An exposed β-strand edge poses a particular chemical problem: its backbone groups need hydrogen-bond partners, while the aromatic and charged side chains around it need neighbors of suitable shape and polarity. The site here is such an edge, flanked by loops and a helix, on the periplasmic component of an amino acid ABC-type transporter/signal transduction system from Gammaproteobacteria. All structures and binding outcomes below are in silico predictions, judged by a model's score for the interface rather than by experiment.

Target sequence: MMYRLTVLLFCFFIVQSAVAEQKAQSQLQISTPVWPGFTNADGTGAYADLFQLIYPKDQTELVWHFSNFGRAIHLVQQGKHHMVPGLSAYESGNEHQGLLLSAHPFDFDLIVAIYDPTHTAPPQLELLKQHKLAWDLAYDLHLVLGLPEKGYEVLDIKQGLELVKNRRVDIYLAEKSELHQYLKGEGAVQLQPLRYQEMLRDPIYLAFADNESGRLFKALWDKRFLSLYKTGQLKQFYQTYPQLTLPNLH

Starting minibinder, 63 residues: MSRARRIFRELAKRPGIRMTLHFDDDGYYEATYRIDGQRFKLYEDAADLTDEEIAELKAFAAR

The predicted pose of the binder on its target:
Amino acid sequence: MMYRLTVLLFCFFIVQSAVAEQKAQSQLQISTPVWPGFTNADGTGAYADLFQLIYPKDQTELVWHFSNFGRAIHLVQQGKHHMVPGLSAYESGNEHQGLLLSAHPFDFDLIVAIYDPTHTAPPQLELLKQHKLAWDLAYDLHLVLGLPEKGYEVLDIKQGLELVKNRRVDIYLAEKSELHQYLKGEGAVQLQPLRYQEMLRDPIYLAFADNESGRLFKALWDKRFLSLYKTGQLKQFYQTYPQLTLPNLH
Amino acid sequence: MSRARRIFRELAKRPGIRMTLHFDDDGYYEATYRIDGQRFKLYEDAADLTDEEIAELKAFAAR
């Protein structure tokens, strides 16, 4: 009689532990900036929808933590959050410490050079190192572009455009989709008389915490992203979002 | 318009949003809010805010 009661209590405890573990595995802690049209502050956007396609809502709740990009990366490196989207694969770099990149890129950054045509000839990728450059804080485009020096860092596109107009820098480097969102809003007048030239199409990855839960979410991403790619479902999804570009996974 | 003001104007379009706002000693603020039962956190540098923008955030959080 006493052994049967002990076994029942042990089985009940095991069942409760399994339920608690299953619930804990159902939350993906995402660390990201607010990127209008991609990761909106209300949990909408092209990346929000893509992530929910890969992590189905009945299996995974997305939990959003918004901050600047540098802080978002740092929180994942510390294991406080599971994933940060939008990292480049550098040839080498300490920015990937404590991070595991997704097996494949999920999108591209289109890097554009914004310049004053009365002062600077249309920029060429191979000649960027000859110019005074600026870009947004923590974008570290010198690593992406193989440049010898870190550029001047600004907080947003408005500051970057002002530096070019005031001749504090020759070129402001930005991501094309972010520039286009700025131009749709208040920024269209502020671009004048500046122009922009496309420099590079840079594949971008998800970065996961190098711990047990981060590795679990990375494995789920890699498997399902590739599975949906092979069935053509990922192509259909990307076709509904003009701001997304599906990488070639060959 | 500051980045923070743009974010809060987009959030304000949604009916029934309530926000808890906390400014820390390091010059950052944390906003916690809910949409359809889902919880969100936003952590941003307050150094980019004018006194008017800080008052706007506090008024939004108090409604």
């Amino acid at each position: 009689m006493m052994y049967r009661l002990t076994v029942l209590l042990f089985c009940f405890f095991i069942v409760q532990s399994a339920v608690a573990e299953q619930k804990a595995q159902s939350q993906l802690q995402i660390s990201t900036p607010v990127w209008p049209g991609f990761t909106n502050a209300d949990g909408t956007g092209a990346y929000a929808d893509l992530f929910q396609l890969i992590y189905p809502k009945d299996q995974t709740e997305l939990v959003w933590h918004f901050s600047n990009f540098g802080r978002a990366i740092h929180l994942v490196q510390q294991g406080k959050h599971h994933m940060v989207p939008g990292l480049s694969a550098y040839e080498s770099g300490n920015e990937h410490q404590g991070l595991l990149l997704s097996a494949h890129p999920f999108d591209f950054d289109l890097i554009v050079a914004i310049y004053d045509p009365t002062h600077t000839a249309p920029p060429q990728l191979e000649l960027l190192k000859q110019h005074k450059l600026a870009w947004d804080l923590a974008y570290d485009l010198h690593l992406v572009l193989g440049l010898p020096e870190k550029g001047y860092e600004v907080l947003d596109i408005k500051q970057g455009l002002e530096l070019v107009k005031n001749r504090r820098v020759d070129i402001y480097l930005a991501e094309k989709s972010e520039l286009h969102q700025y131009l749709k809003g208040e920024g269209a007048v502020q671009l004048q008389p500046l122009r922009y030239q496309e420099m590079l199409r840079d594949p971008i990855y998800l970065a996961f915490a190098d711990n047990e839960s981060g590795r679990l979410f990375k494995a789920l991403w890699d498997k399902r992203f590739l599975s949906l790619y092979k069935t053509g479902q990922l192509k259909q999804f990307y076709q509904t979002y003009p701001q997304l570009t599906l990488p070639n996974l060959h | 318009m500051s980045r923070a003001r743009r974010i809060f104007r987009e959030l304000a379009k949604r009916p029934g949003i309530r926000m808890t706002l906390h400014f820390d000693d390091d010059g950052y603020y944390e906003a916690t809010y809910r949409i359809d039962g889902q919880r969100f956190k936003l952590y941003e540098d307050a150094a980019d805010l004018t006194d008017e923008e800080i008052a706007e955030l506090k008024a939004f959080a108090a409604r």

The binder's third strand pairs with the target's backbone at Trp64 and Phe66. Every substitution is in the binder, and each variant is built on and compared with the incumbent, the best design so far.

The first variant is I35H, at a second-strand isoleucine that rests against the target's Asp42. Computed binding goes down sharply, and no reliable complex emerges. A polar ring may be a poor replacement for a branched hydrocarbon that both supports the strand and fits against the target's loop.

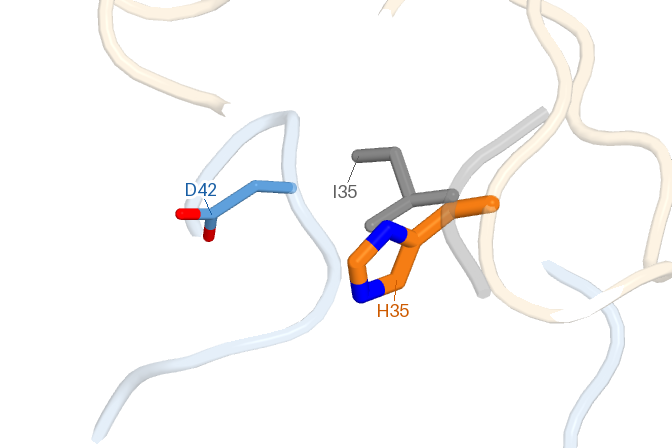
I35H overlaid on the incumbent's pose near Asp42, with the old side chain gray, the new one orange and target residues blue. The close-ups each come from a single predicted structure, whose polar contacts are dashed; some don't hold up in repeat predictions, and the text doesn't count them.

T32A and K41M come together. Thr32 has no lasting target contact, while Lys41, in the third strand, shares backbone hydrogen bonds with the target's Trp64 and Phe66. The pair is superior by the score and becomes the incumbent. Met41 keeps those bonds and lies against the target's His65. Binder Arg39 gains contact with the target's Val63 and a backbone bond to Trp64, and binder Phe40 reaches the target's Ala41. Longer strand pairing plausibly helps, though neither substitution can be credited separately.

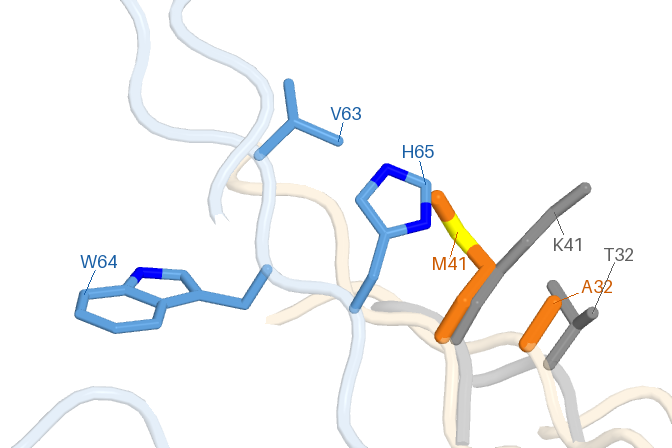
K41M and T32A, with target Val63, Trp64 and His65.

R14L replaces a loop arginine that forms a salt bridge with the target's Asp42, and E44R reverses a charge that grazes the target's Ser67. The variant is predicted to bind far worse, with no dependable placement. The lost bridge or the reversed charge could be responsible.

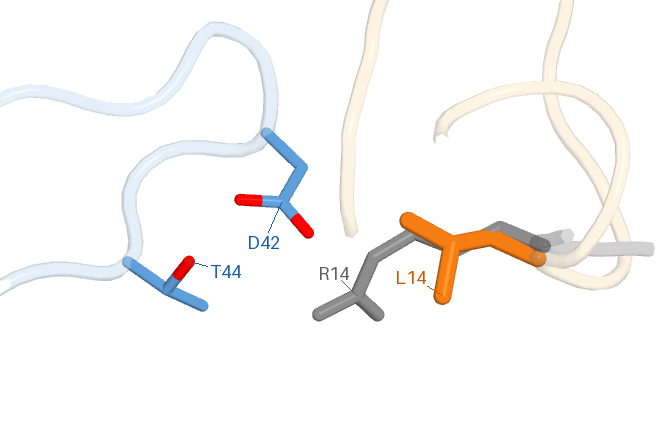
R14L overlaid on the incumbent's pose, with target Asp42 and Thr44.

Next, L11A, G37L and L42H are combined. Leu11 in the first helix touches the target's Ala41 and Asp42, loop residue Gly37 brushes its Glu61, and Leu42 lies against its Phe66. The modelled interaction gets much weaker and its geometry becomes uncertain. Lost nonpolar surface or a strained turn might explain this.

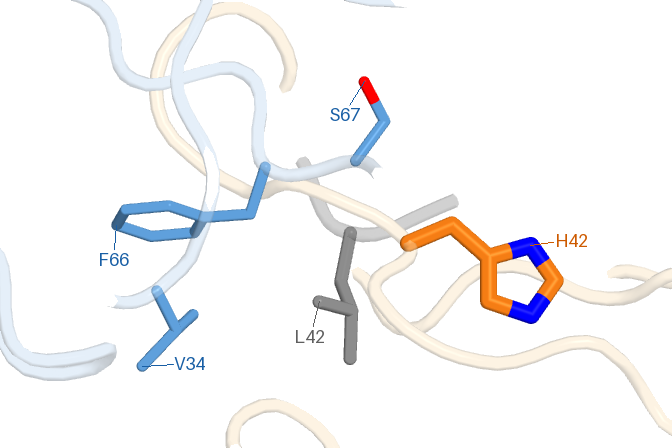
L42H overlaid on the incumbent's pose, with target Val34, Phe66 and Ser67.

L11A alone shortens the side chain facing the target's Ala41 and Asp42. It is computed to be strongly unfavorable, again without a trustworthy complex. Leucine's bulk probably fills space here or steadies the binder's helix. This substitution could account for the previous result, leaving its companions unjudged.

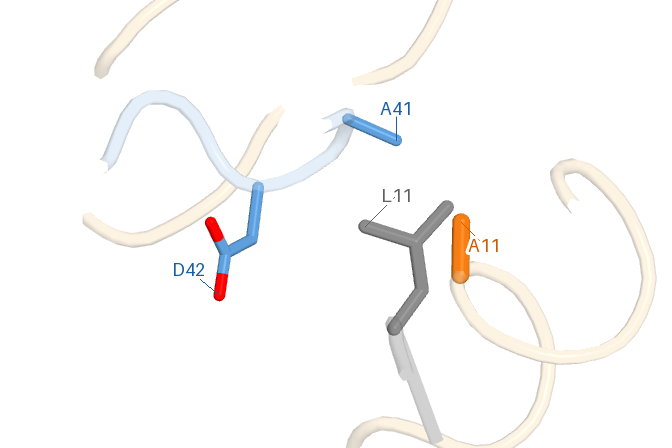
L11A, with target Ala41 and Asp42.

R39Y and F40Y alter neighbors in the pairing strand. Besides its Val63 and Trp64 contacts, Arg39 hydrogen-bonds to the target's Gln27 and forms a salt bridge with its Glu61. Phe40 nestles among the target's Ala41, Asp42, Gly43, Trp64 and Phe66. The variant is far inferior by the score and cannot be docked convincingly. It removes a charge and may also bury a hydroxyl.

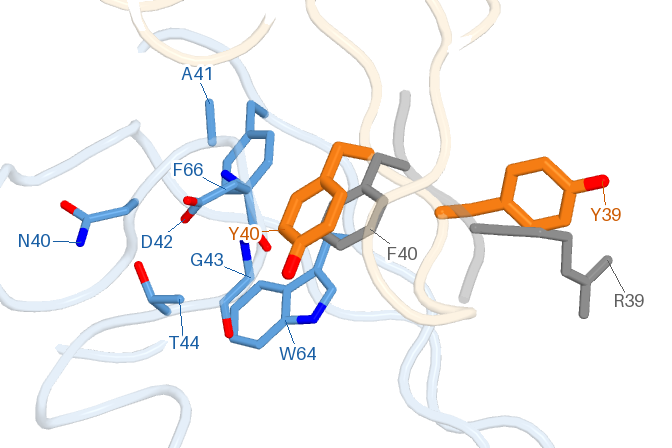
R39Y and F40Y overlaid on the incumbent's pose, with target residues including Asp42, Trp64 and Phe66.

R39D changes only the arginine that reaches the target's Gln27, Glu61 and Val63. Computed binding falls steeply, leaving no credible arrangement. Aspartate may be repelled by the target's Glu61, and it is also short and poorly suited to strands.

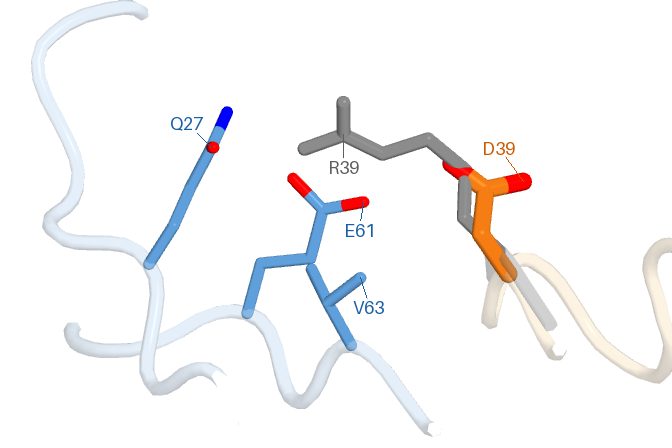
R39D overlaid on the incumbent's pose, with target Gln27, Glu61 and Val63.

R14K, Q38Y and R39F alter the arginines paired with the target's Asp42 and Glu61, along with Gln38, which touches the target's Trp64 and hydrogen-bonds to its Leu62 backbone. The prediction is for much worse binding, in no well-defined orientation. Lysine preserves the charge at 14, but the rings may be unable to replace the polar contacts at 38 and 39.

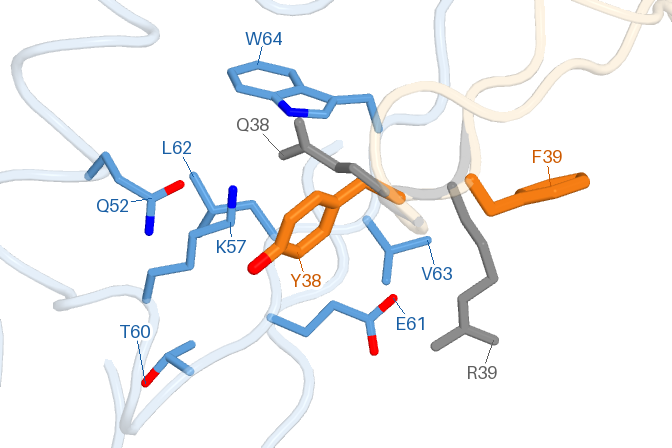
R39F and Q38Y overlaid on the incumbent's pose, with target residues including Glu61, Leu62 and Trp64.

R14H and R39P change the same arginines, while Y43F removes the hydroxyl from a tyrosine that pairs with the target's Phe66 backbone and touches its Arg71. This combination is computed to be highly unfavorable, and the complex is unresolved. Proline is a natural suspect because it has no backbone NH for strand pairing, but its effect is not isolated.

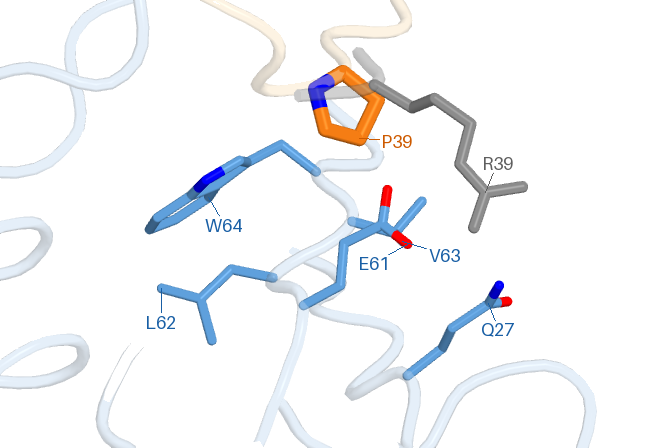
R39P overlaid on the incumbent's pose, with target residues including Glu61, Val63 and Trp64.

M41S shrinks the methionine lying against the target's His65. The modelled interaction gets stronger, and this variant takes over as incumbent. Ser41 retains the backbone pairing and hydrogen-bonds to that histidine, although binder Phe40 loses touch with the target's Ala41. A short hydroxyl-bearing side chain seems to suit the imidazole better than a long nonpolar one.

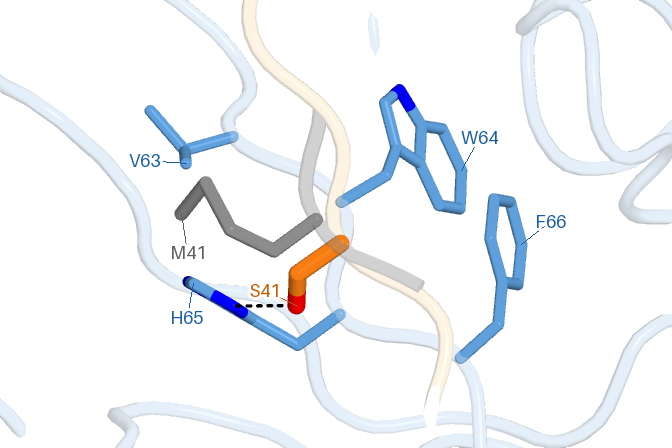
M41S, with target Val63, Trp64, His65 and Phe66.

Y33V and I35A trim the second strand, where Tyr33 touches the target's Ala41 and hydrogen-bonds to its backbone, and Ile35 meets its Asp42. Computed binding drops a long way, with no settled binding mode. The smaller side chains probably cannot reach this loop.

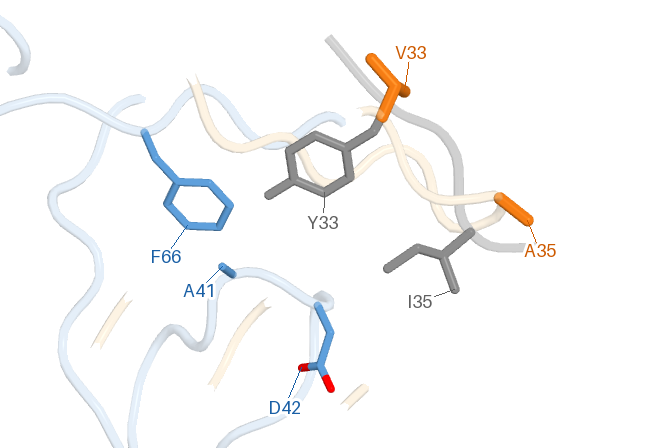
Y33V and I35A overlaid on the incumbent's pose, with target Ala41, Asp42 and Phe66.

R6T changes a helix residue that skims the target's Pro36, and Q38W replaces the glutamine bonded to the target's Leu62 backbone. The result is greatly inferior by the score, and the binder's position is unclear. Losing that bond may contribute, as may threonine's low preference for helices.

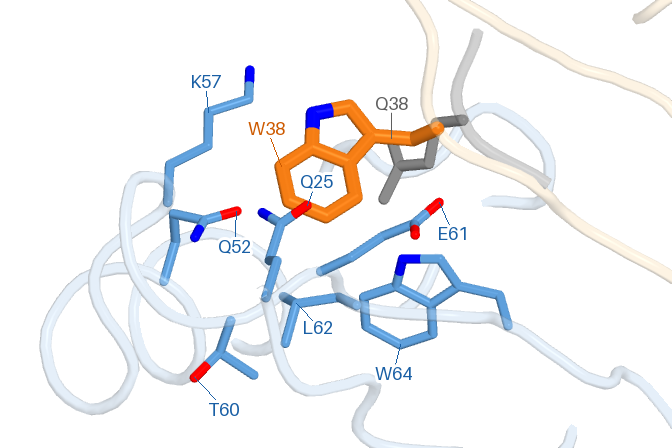
Q38W, with target residues including Lys57, Glu61, Leu62 and Trp64.

R14Q neutralizes the partner of the target's Asp42, and F40Y adds a hydroxyl to the ring beside the target's Gly43, Trp64 and Phe66. The variant is predicted to bind much worse and yields no reliable complex. The pocket may lack room for a hydroxyl, but tyrosine appears here only alongside other changes.

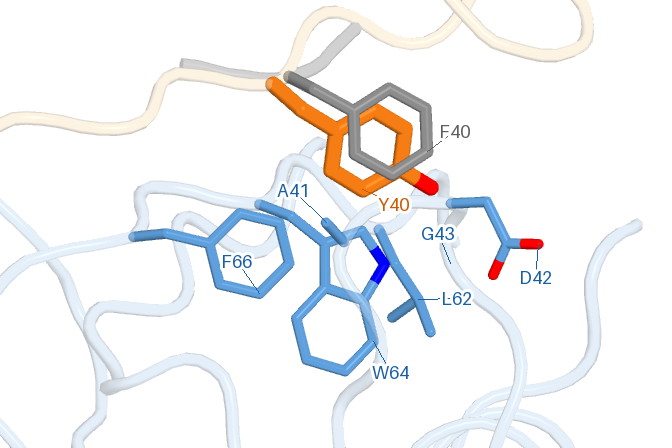
F40Y overlaid on the incumbent's pose, with target residues including Gly43, Trp64 and Phe66.

F40L, on its own, puts an aliphatic side chain in that same pocket. The modelled interaction weakens greatly, and no placement is convincing. Hydrophobicity alone appears insufficient: the target's Trp64 and Phe66 probably favor a broad, flat ring.

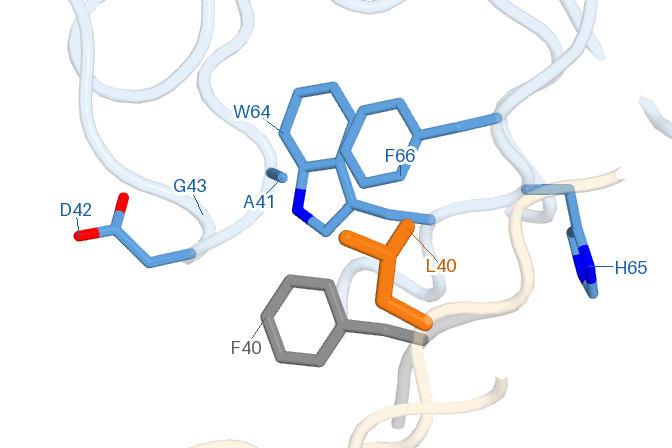
F40L, with target residues including Asp42, Gly43, Trp64 and Phe66.

F40L is then joined by R3Q and R5F in the first helix. Arg3 lightly touches the target's Pro33, Val34, Leu155 and Asp156, while Arg5 has no persistent partner. Computed binding again goes far down, with an uncertain complex. Since F40L does this unaided, little can be learned about the helix substitutions.

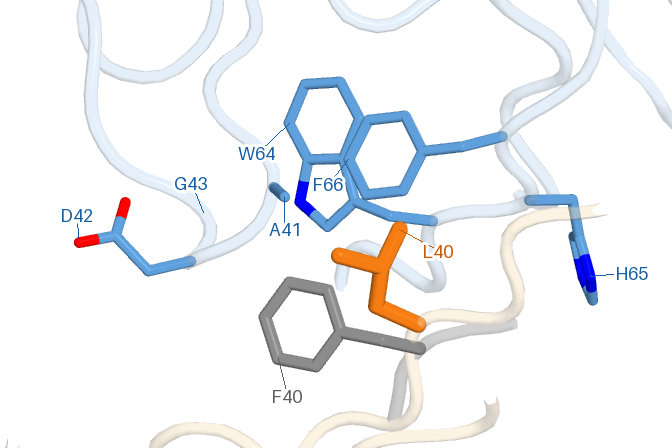
F40L overlaid on the incumbent's pose, with target residues including Gly43, Trp64 and Phe66.

Q38W with S41M replaces the side chains that hydrogen-bond to the target's Leu62 backbone and His65. The pair is computed to be unfavorable. Trp38 lies against the target's Lys57, Glu61 and Leu62, and Met41 against its His65. Nonpolar contact apparently does not repay the lost bonds, though the return to methionine could explain the decline by itself.

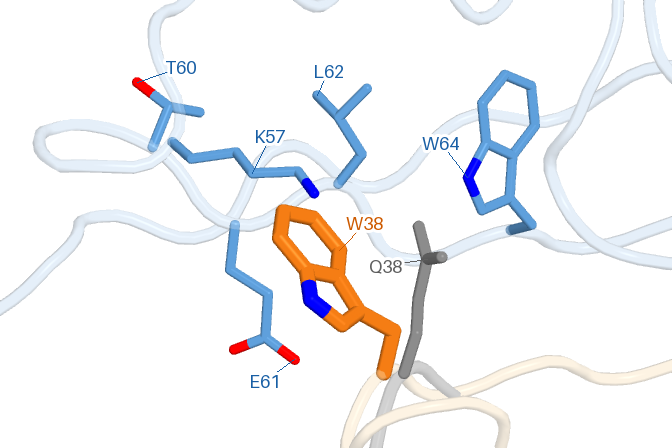
Q38W, with target Lys57, Thr60, Glu61, Leu62 and Trp64.

R3Q, K13A and E44I remove peripheral charges. Arg3 skims the target around Val34 and Asp156, Lys13 has no steady partner, and Glu44 grazes the target's Ser67. This variant is predicted to bind better and becomes the incumbent. Gln3 hydrogen-bonds to the target's Val34 backbone, while Ala13 and Ile44 make no lasting contact. Binder Asp24 and Asp26 gain salt bridges to the target's Arg71, as binder Leu11 and Arg14 leave its Asp42. A small shift toward these new polar contacts may explain the gain, which cannot be assigned to one substitution. Arg14's salt bridge is evidently dispensable in this setting.

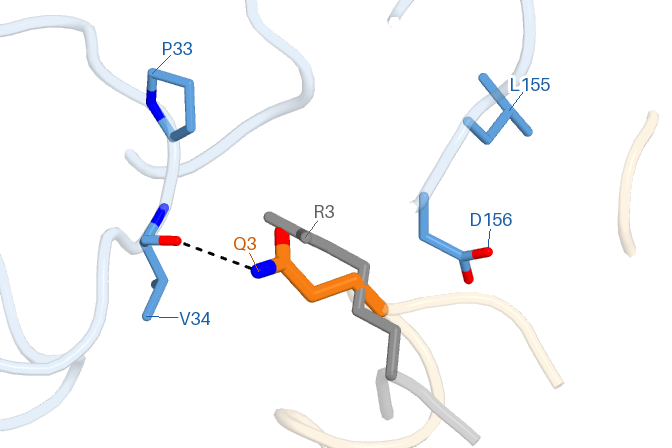
R3Q, with target Pro33, Val34, Leu155 and Asp156.

Y33L, R39Q and Y43A replace three large side chains. Tyr33 bonds to the target's Ala41 backbone, Arg39 meets its Val63 and Trp64, and Tyr43 now lies against its Ser67, Leu75 and His81. The variant is far inferior by the score. Leu33 loses steady contact, Gln39 only brushes the target's strand, and Ala43 keeps just its backbone bond to the target's Phe66. Binder Ser41 gains packing with the target's His65, but binder Asp26, Ile35 and Gln38 all lose contacts, suggesting a general loosening.

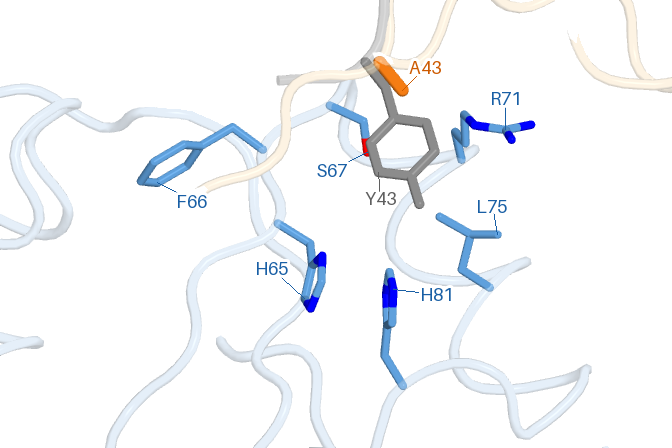
Y43A, with target residues including Ser67, Arg71, Leu75 and His81.

The best design overall carries R3Q, K13A, T32A, K41S and E44I. It is predicted to bind far better than the start, and its interface is modelled with confidence.

Final sequence: MSQARRIFRELAARPGIRMTLHFDDDGYYEAAYRIDGQRFSLYIDAADLTDEEIAELKAFAAR

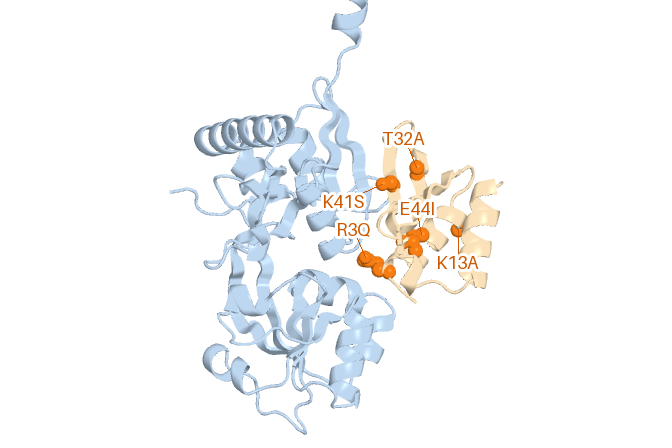
The final complex, with the target pale blue, the binder pale orange and side chains that differ from the start as orange spheres.

The predictions favor a binder whose residues 39 to 43 pair with the target's strand at Trp64 and Phe66. Along that binder strand, the clearest preferences are phenylalanine at 40 for the aromatic pocket, serine over methionine at 41 for the target's His65, and arginine over aspartate at 39, beside the target's Val63. Gln38, Leu42 and Tyr43 complete the binder's strand contacts, although none is tested alone.

Around this core, the predictions favor bulky nonpolar residues at binder positions 11 and 35, and the best design keeps Tyr33 bonded to the target's Ala41 backbone. It also offers Gln3 and Ile7 to the target's Val34, and Asp24, Asp26 and Tyr28 to the target's Arg71. The changes to avoid, by these computations, are shrinking Leu11, making Ile35 polar, placing an acid at 39 and removing the ring at 40. Proline in the pairing strand, tyrosine at 40 and large rings at 38 also appear only in disfavored variants, though always with other substitutions.